# Fitting a nanobody to a helix and strand surface of EthD

A protein surface made largely of small or nonpolar side chains gives a binder few charges to aim at. The binder has to match its shape, and any polar group buried along the way needs a partner to replace the water it loses. This is the problem on the EthD protein from Actinomycetes, where the site spans helices, a loop and a strand.

The target sequence is: MYQLTAVYAHPADPESFVAHYRDTHAKIAAQLPGAAFYDWHVCETLDGSTPPFFLAAVIGWESKDVAIASLGSDVGQRAVADLANFADAGCEMQFGEVTVEVPRP

The starting nanobody (VHH) is: QVQLVESGGGSVQAGGSLRLSCAASGTTDSIAEYGWFRQAPGKEREGVAALSIFFDVGYYADSVKGRFTVSLDNAKNTVYLQMNSLKPEDTALYYCAARTRMRLYSLRPENFDYWGQGTQVTVSA

Backbone model:
């Protein structure tokens, strides 16, 4: 299993960001070919302080080659193009092979 | 280790054009994005443009949209900044930068790992 971790910096308008992400961006990204899982969350801390990132998302594929083909697809191009509509503070992307210690339910 | 060398700076009249070049050498396979930055005297360094290599997408500061274009020649490991319709406010020292992390739509200097020495652009009224 090969995973993308995407983190977004704090935007100028958090409500607008979440509305667009939920209603538009996530719907595009959910169509990424071969995605085995996709979930996201608005970040918080356990003590109520401001987290270093605003929103984090994870997407997994069977392999690195499947992930590259998926992100390079028409859907992948549409997802990256849509970032311009809401991700004014930028999106950091990191990739890696997944080592499973405890399987997801 | 990545080394970046800018060229193509100079003086031009307002409304003119210049093309900056940035030759990259070293471990260039590790580069995810190239960026262009500028710094006018007495001002902070600001992001101008960046290019994601994997997605082949360029993105720009609002002040230069429609006038500047970033591009890459993969065979030469050279990134370009085409600057059209230049204004006196575009006068600055222009820097090429690179980063190994893919961080789309961010032009913040602290997010770039490697920097060139800069090339001067002067736009006369």

All structures and outcomes here come from computer models, and none has been checked at the bench. Residues are numbered sequentially along each chain, not by an antibody scheme.

At the start, the binder's CDR2 loop rests F54 on target I68 and L71, and F55 on target V80 and M93. Its CDR3 loop runs along target C91 to M93 and reaches L83 and A84. Each trial makes one or more swaps in the parent sequence, meaning the best design so far.

## Trial 1: M to N at position 102

Binder M102 packs against target M93, and their backbones share a hydrogen bond. Computed against the target, the swap to N falls far below the parent sequence and is dropped. The model finds no reliable pose. Asparagine could still make the backbone bond, so the likely cost is a polar amide replacing a nonpolar contact.

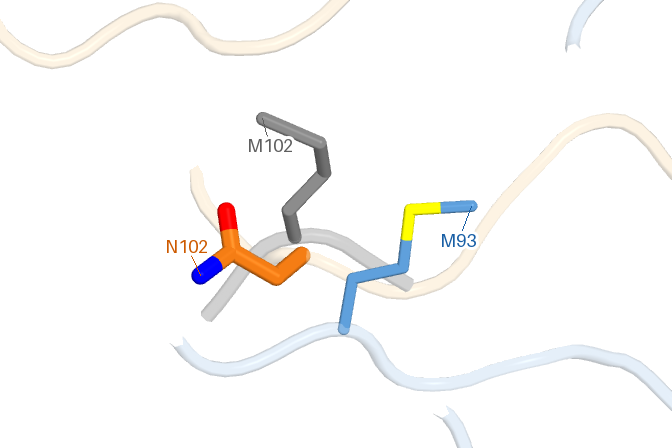
M to N at position 102 beside target M93, with the old side chain gray, the new one orange and target residues blue. The close-ups each come from a single predicted structure, whose polar contacts are dashed; the text goes by what most predictions agree on, which may be fewer bonds.

## Trial 2: F to N at position 54

Binder F54 lies on target I68 and L71. With N here, the nanobody is predicted to bind much worse, so F stays. No convincing complex emerges, probably because a small amide cannot cover these hydrocarbon side chains as a ring does.

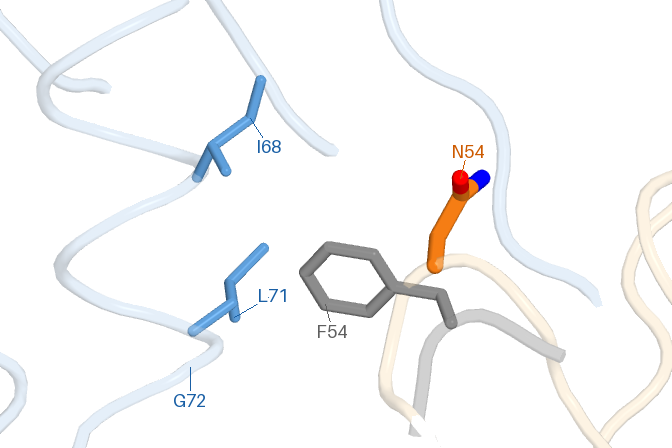
F to N at position 54, with target I68, L71 and G72.

## Trial 3: F to L at position 55

Binder F55 touches target V80 and M93. Compared with the parent sequence, L is predicted to reduce affinity sharply, and it is discarded. Its pose is uncertain. Leucine is also nonpolar, which suggests that this spot needs the reach or flat face of an aromatic ring.

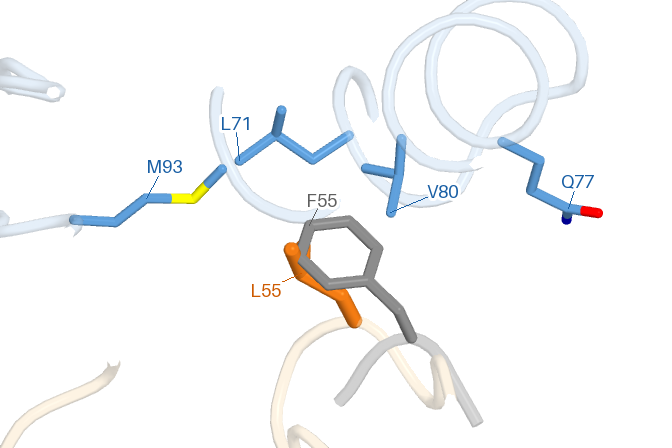
F to L at position 55, with target L71, Q77, V80 and M93.

## Trial 4: Y to D at position 105

Binder Y105 leans on target L83 and A84. The model places the swap to D far below the parent sequence, which stands. There is no dependable pose to inspect, but a carboxylate would be costly to strip of water beside these nonpolar residues.

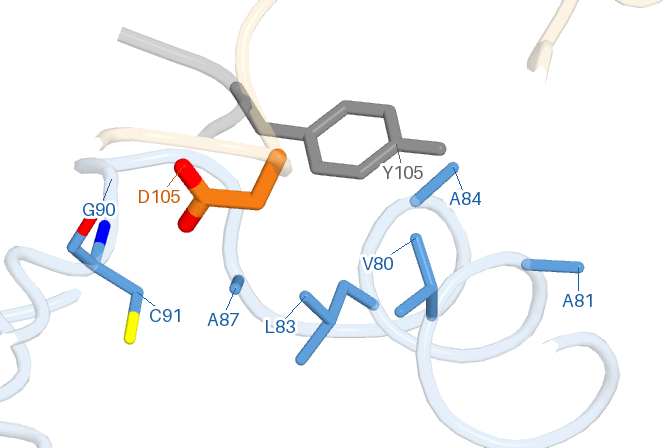
Y to D at position 105, with nearby target residues including L83 and A84.

## Trial 5: Y to I at position 105

The same binder tyrosine, resting on target L83 and A84, now becomes isoleucine. The prediction is weaker binding, and the swap is not kept. Again the placement is unresolved. Nonpolar character alone seems insufficient, and a side chain that branches close to the backbone may fit awkwardly here.

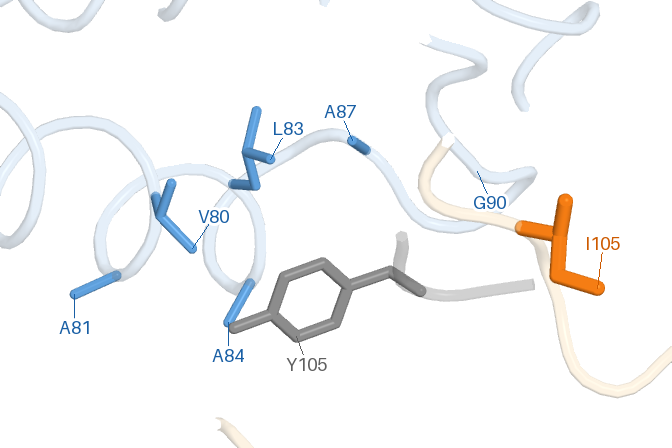
Y to I at position 105, overlaid on the parent's pose near target L83 and A84.

## Trial 6: S to A at position 52

Binder S52, in CDR2, has no steady contact with the target. The swap to A is predicted to enhance affinity and enters the parent sequence. A52 makes no lasting contact either, but the backbone of binder F55 gains a hydrogen bond to target Q77. The effect is presumably indirect, perhaps through a shift in how the loop sits.

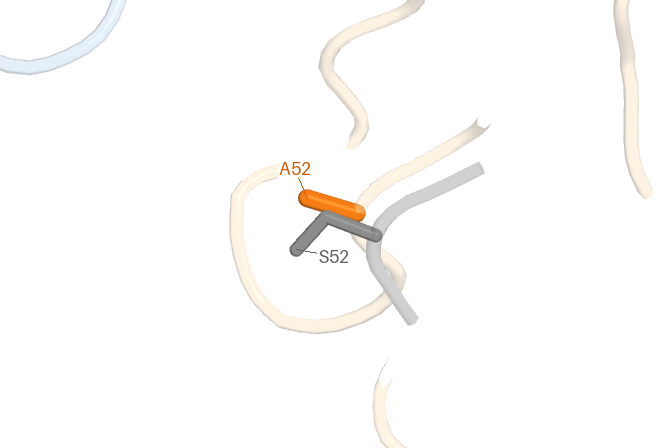
S to A at position 52, with no target residue close enough to be drawn.

## Trial 7: F to W at position 55, M to V at 102, R to L at 103

Binder F55 now packs on target L71, V80 and M93, with its backbone bonded to Q77. Binder M102 pairs with target M93, and binder R103 lies against target E92 in a salt bridge. Together the swaps rank above the parent sequence in the model, and all three carry forward.

W55 keeps the Q77 bond, packs on Q77, V80 and M93, and adds a hydrogen bond to the L71 backbone, something its ring NH allows and phenylalanine cannot offer. V102 preserves the M93 contacts. L103 still lies on E92 without the salt bridge, so that charge pair appears dispensable. This trial alone cannot apportion the credit.

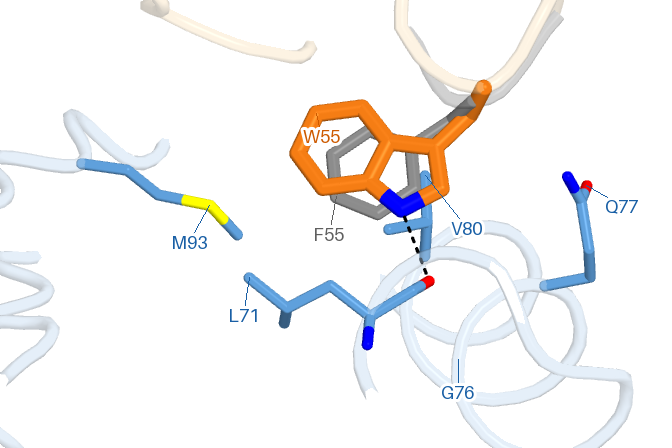
F to W at position 55, with target L71, G76, Q77, V80 and M93.

## Trial 8: W to V at position 55, V to D at 102

Binder W55 spans target L71, Q77, V80 and M93, while binder V102 sits against M93. The pair of swaps is expected to make binding far worse, and neither is retained. No trustworthy pose results. Either could be responsible, since valine removes the ring and aspartate puts a charge beside methionine.

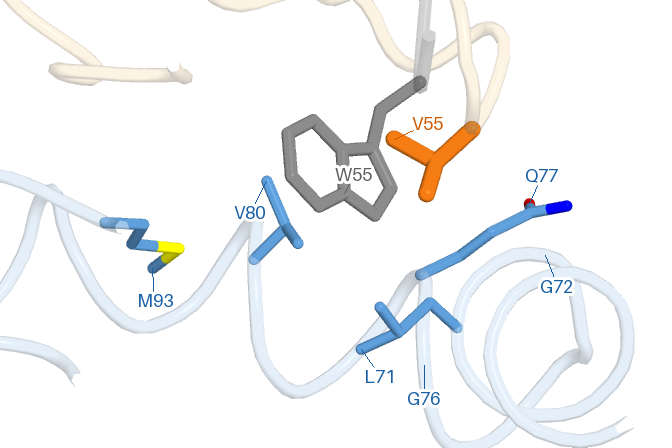
W to V at position 55, with target residues including L71, Q77, V80 and M93.

## Trial 9: R to K at position 101, L to P at 103

Binder R101 forms a salt bridge with target E92, and binder L103 packs on the same glutamate. Relative to the parent sequence, predicted affinity drops steeply, and both swaps are rejected. The model cannot place the binder with confidence. Lysine keeps the charge with a different geometry, while proline may distort the backbone between positions 102 and 104, which bond to the target strand. Their effects cannot be separated.

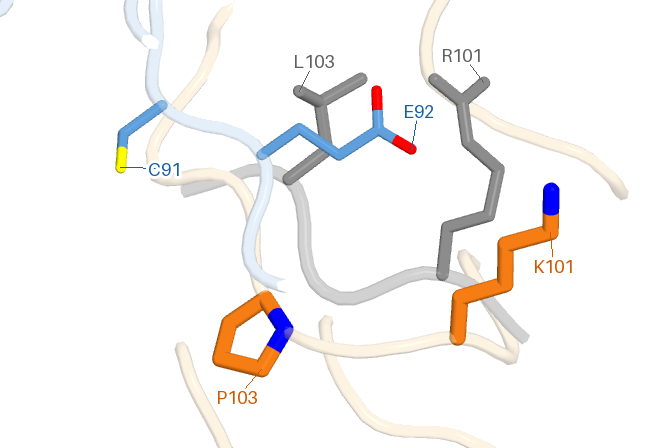
L to P at position 103 and R to K at 101, with target C91 and E92.

## Trial 10: L to V at position 103, L to T at 104

Binder L103 touches target E92. Binder L104 packs among target V80, L83 and M93 and makes a backbone hydrogen bond with C91. The computed ranking puts this variant below the parent sequence, so both leucines remain. V103 still touches E92, whereas T104 keeps only the backbone bond. Lost nonpolar packing at 104 is the likelier cause, though the swaps are not tried apart.

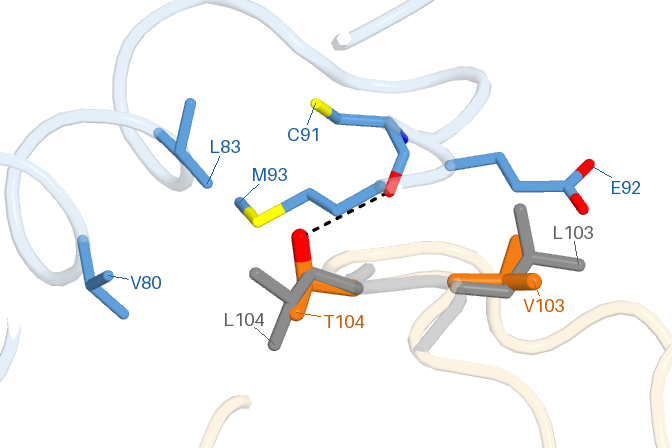
L to T at position 104 and L to V at 103, with target V80, L83, C91, E92 and M93.

## Trial 11: W to F at position 55

Binder W55 hydrogen-bonds to target L71 and Q77 and packs on Q77, V80 and M93. Returning to F is predicted to make the nanobody bind far worse, so W stays. F55 packs on L71, V80 and M93, but the hydrogen bonds and the Q77 packing disappear. This isolated swap shows that tryptophan matters in the model, probably by combining a larger ring with a hydrogen bond donor.

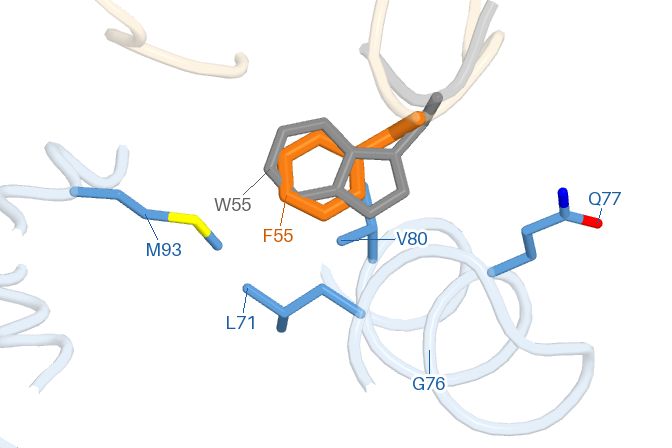
W to F at position 55, with target L71, G76, Q77, V80 and M93.

## Trial 12: V to M at position 102, Y to A at 105

Binder V102 packs on target M93 and pairs with its backbone. Binder Y105 covers target L83 and A84 and, in this parent, hydrogen-bonds to the V80 backbone. The combination is predicted to raise affinity and becomes the parent sequence.

M102 keeps the backbone bond and reaches target F95, while A105 only grazes L83, A87 and G90. In CDR2, binder V57 now packs on target A81, and binder Y59 takes over the V80 bond and the A84 contact. Alanine may leave room for Y59 in a way that aspartate and isoleucine do not, but the gain belongs to the two swaps jointly.

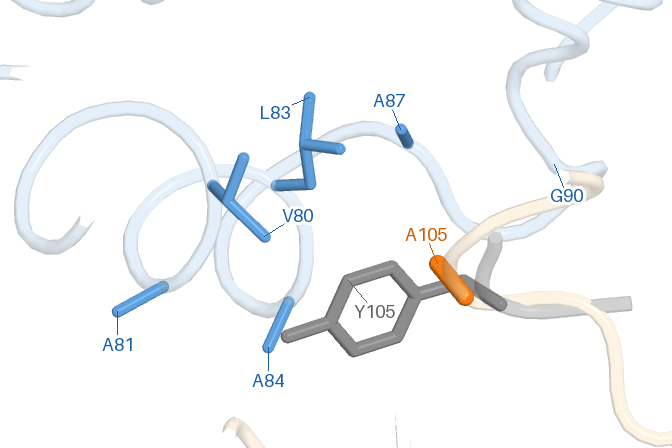
Y to A at position 105, with target V80, A81, L83, A84, A87 and G90.

## Trial 13: S to T at position 106

Binder S106 just brushes target G90. The model ranks T above the parent sequence, and the swap is kept. T106 packs on G90, binder L103 gains contact with G90 and C91, and binder M102 regains its packing on M93. Glycine has no side chain to keep neighbors away, so the added methyl group may settle CDR3 closely against it.

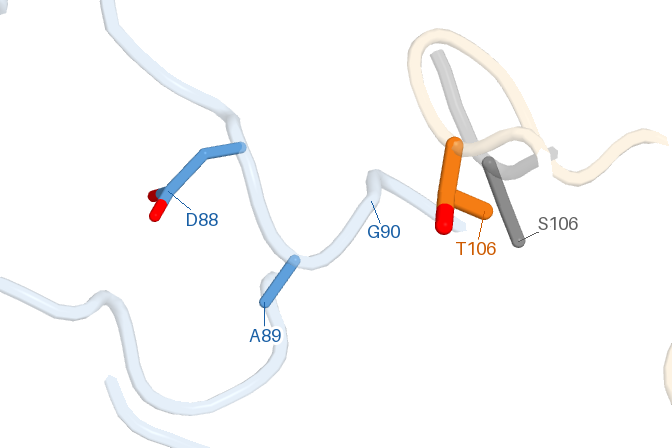
S to T at position 106, with target D88, A89 and G90.

## Trial 14: W to F at position 55, T to S at 106, R to K at 108

Binder W55 holds its place among target L71, Q77, V80 and M93. Binder T106 rests on target G90, and binder R108 skims target A89. These swaps are expected to weaken binding, and none is adopted.

F55 keeps the Q77 bond but loses the one to L71. S106 only grazes A89 and G90, K108 has no steady contact, and L103 loses G90 and C91. This agrees with the single swaps at 55 and 106, leaving the effect of K108 unknown.

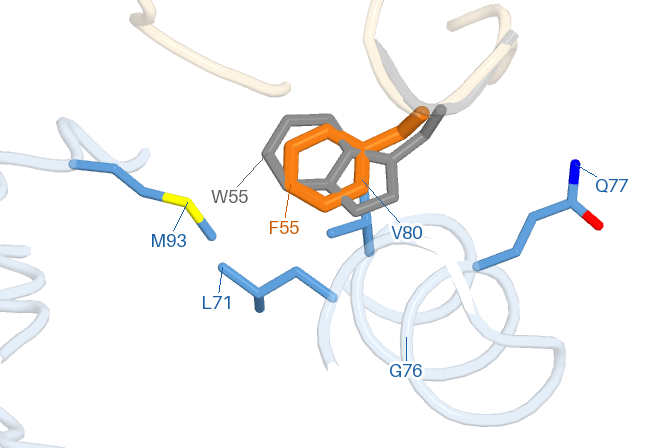
W to F at position 55, with target L71, G76, Q77, V80 and M93.

## Trial 15: Y to L at position 59

Binder Y59 hydrogen-bonds to the target V80 backbone and packs on A84. Against the parent sequence, L is predicted to lower affinity greatly, so Y remains. L59 hardly reaches A84, and binder L103 loses its packing on G90 and C91. Leucine lacks tyrosine's length and hydroxyl, and losing that anchor seems to loosen CDR3 too.

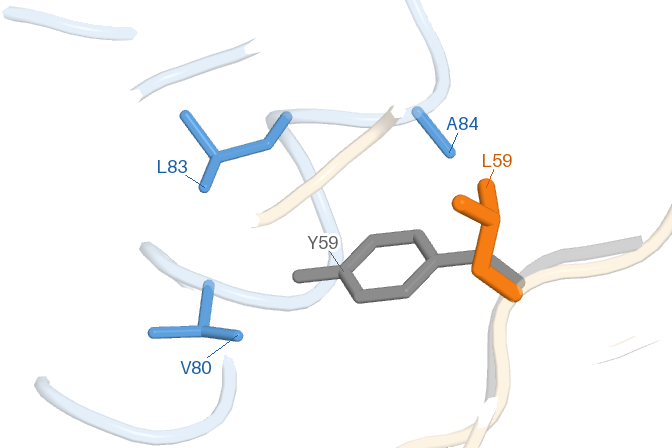
Y to L at position 59, with target V80, L83 and A84.

## Trial 16: A to P at position 105

Binder A105 now packs on target L83. The computation puts P far beneath the parent sequence, and it is set aside. No credible pose is found. Proline restricts the backbone and removes its NH, which may disturb neighboring L104 and T106.

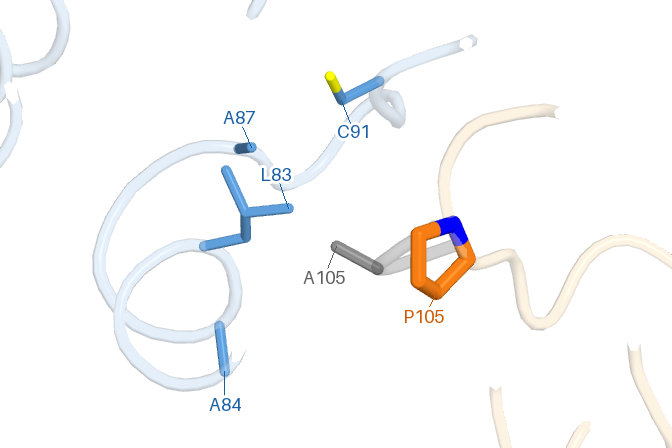
A to P at position 105, overlaid on the parent's pose with target L83, A84, A87 and C91.

## Trial 17: D to N at position 56, A to P at 105

Binder D56 has no persistent target contact, and binder A105 touches target L83. The double swap is predicted to make binding much worse and is dropped. The pose is again uncertain. Proline alone does comparable harm, so we learn only that N56 does not rescue it.

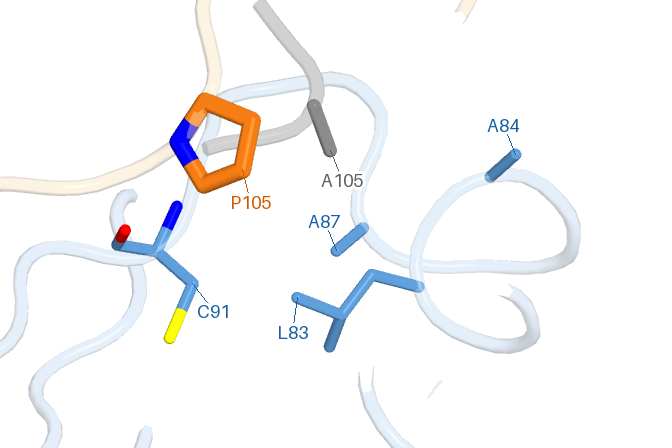
A to P at position 105, laid onto the parent's pose beside target L83, A84, A87 and C91.

## Trial 18: W to H at position 55, Y to M at 59, L to Y at 104

Binder W55 and Y59 hydrogen-bond to the backbones of target L71 and V80 respectively, and binder L104 packs among V80, L83 and M93. Compared with the parent sequence, these swaps are predicted to cut affinity severely, and none is kept. No reliable complex forms in the model. Histidine is smaller than tryptophan, methionine has no hydroxyl, and tyrosine may crowd the space at 104, so any could contribute.

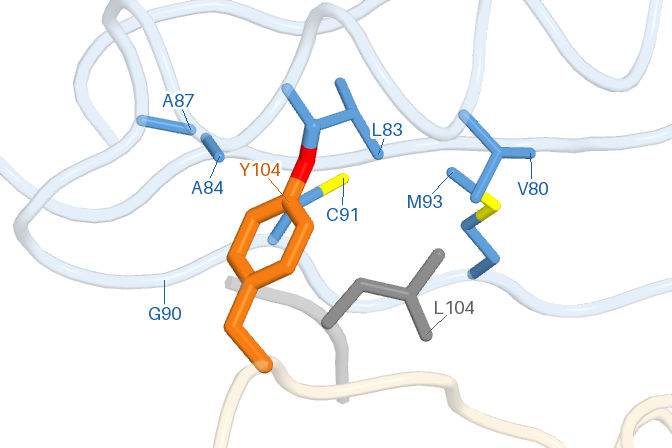
L to Y at position 104, with target residues including V80, L83, C91 and M93.

## The resulting design

The best design comes from trial 13. It has a confidently modelled interface and ranks far above the start in predicted binding. It carries S to A at position 52, F to W at 55, R to L at 103, Y to A at 105 and S to T at 106, with position 102 back at M.

Its sequence is: QVQLVESGGGSVQAGGSLRLSCAASGTTDSIAEYGWFRQAPGKEREGVAALAIFWDVGYYADSVKGRFTVSLDNAKNTVYLQMNSLKPEDTALYYCAARTRMLLATLRPENFDYWGQGTQVTVSA

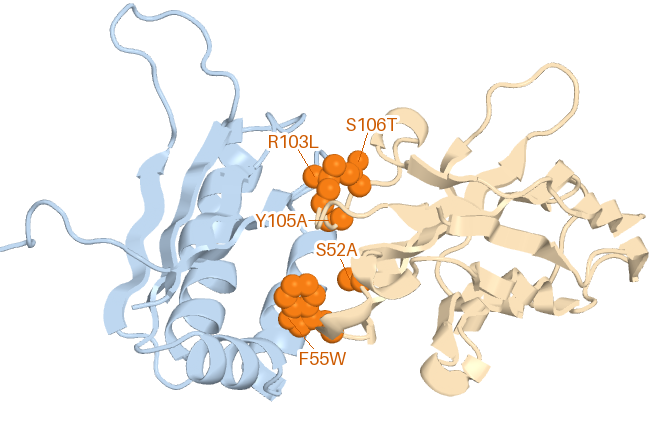
The whole final complex, with the target pale blue, the binder pale orange and side chains that differ from the start as orange spheres.

## What this target wants from a binder

On the helices, the predictions favor aromatic side chains from CDR2. Binder F54 covers target I68, L71 and G72, W55 packs on Q77, V80 and M93 while bonding to the L71 backbone, and Y59 bonds to the V80 backbone. V57 adds packing on V80 and A81, and alanine at 52 seems to help indirectly.

Along the strand, they favor a CDR3 that pairs its backbone with target M93 and C91 through positions 102 and 104. Nonpolar side chains suit this stretch: M or V at 102, and L at 103 and 104. Binder R101 retains the salt bridge to target E92, although its value is never isolated. Small A105 fits against target L83, and T106 against G90.

The predictions argue against smaller side chains at 54, 55 and 59, asparagine at 102, and aspartate, isoleucine or proline at 105. Proline at 103 and threonine or tyrosine at 104 are also suspect, though the evidence there comes only from combined swaps.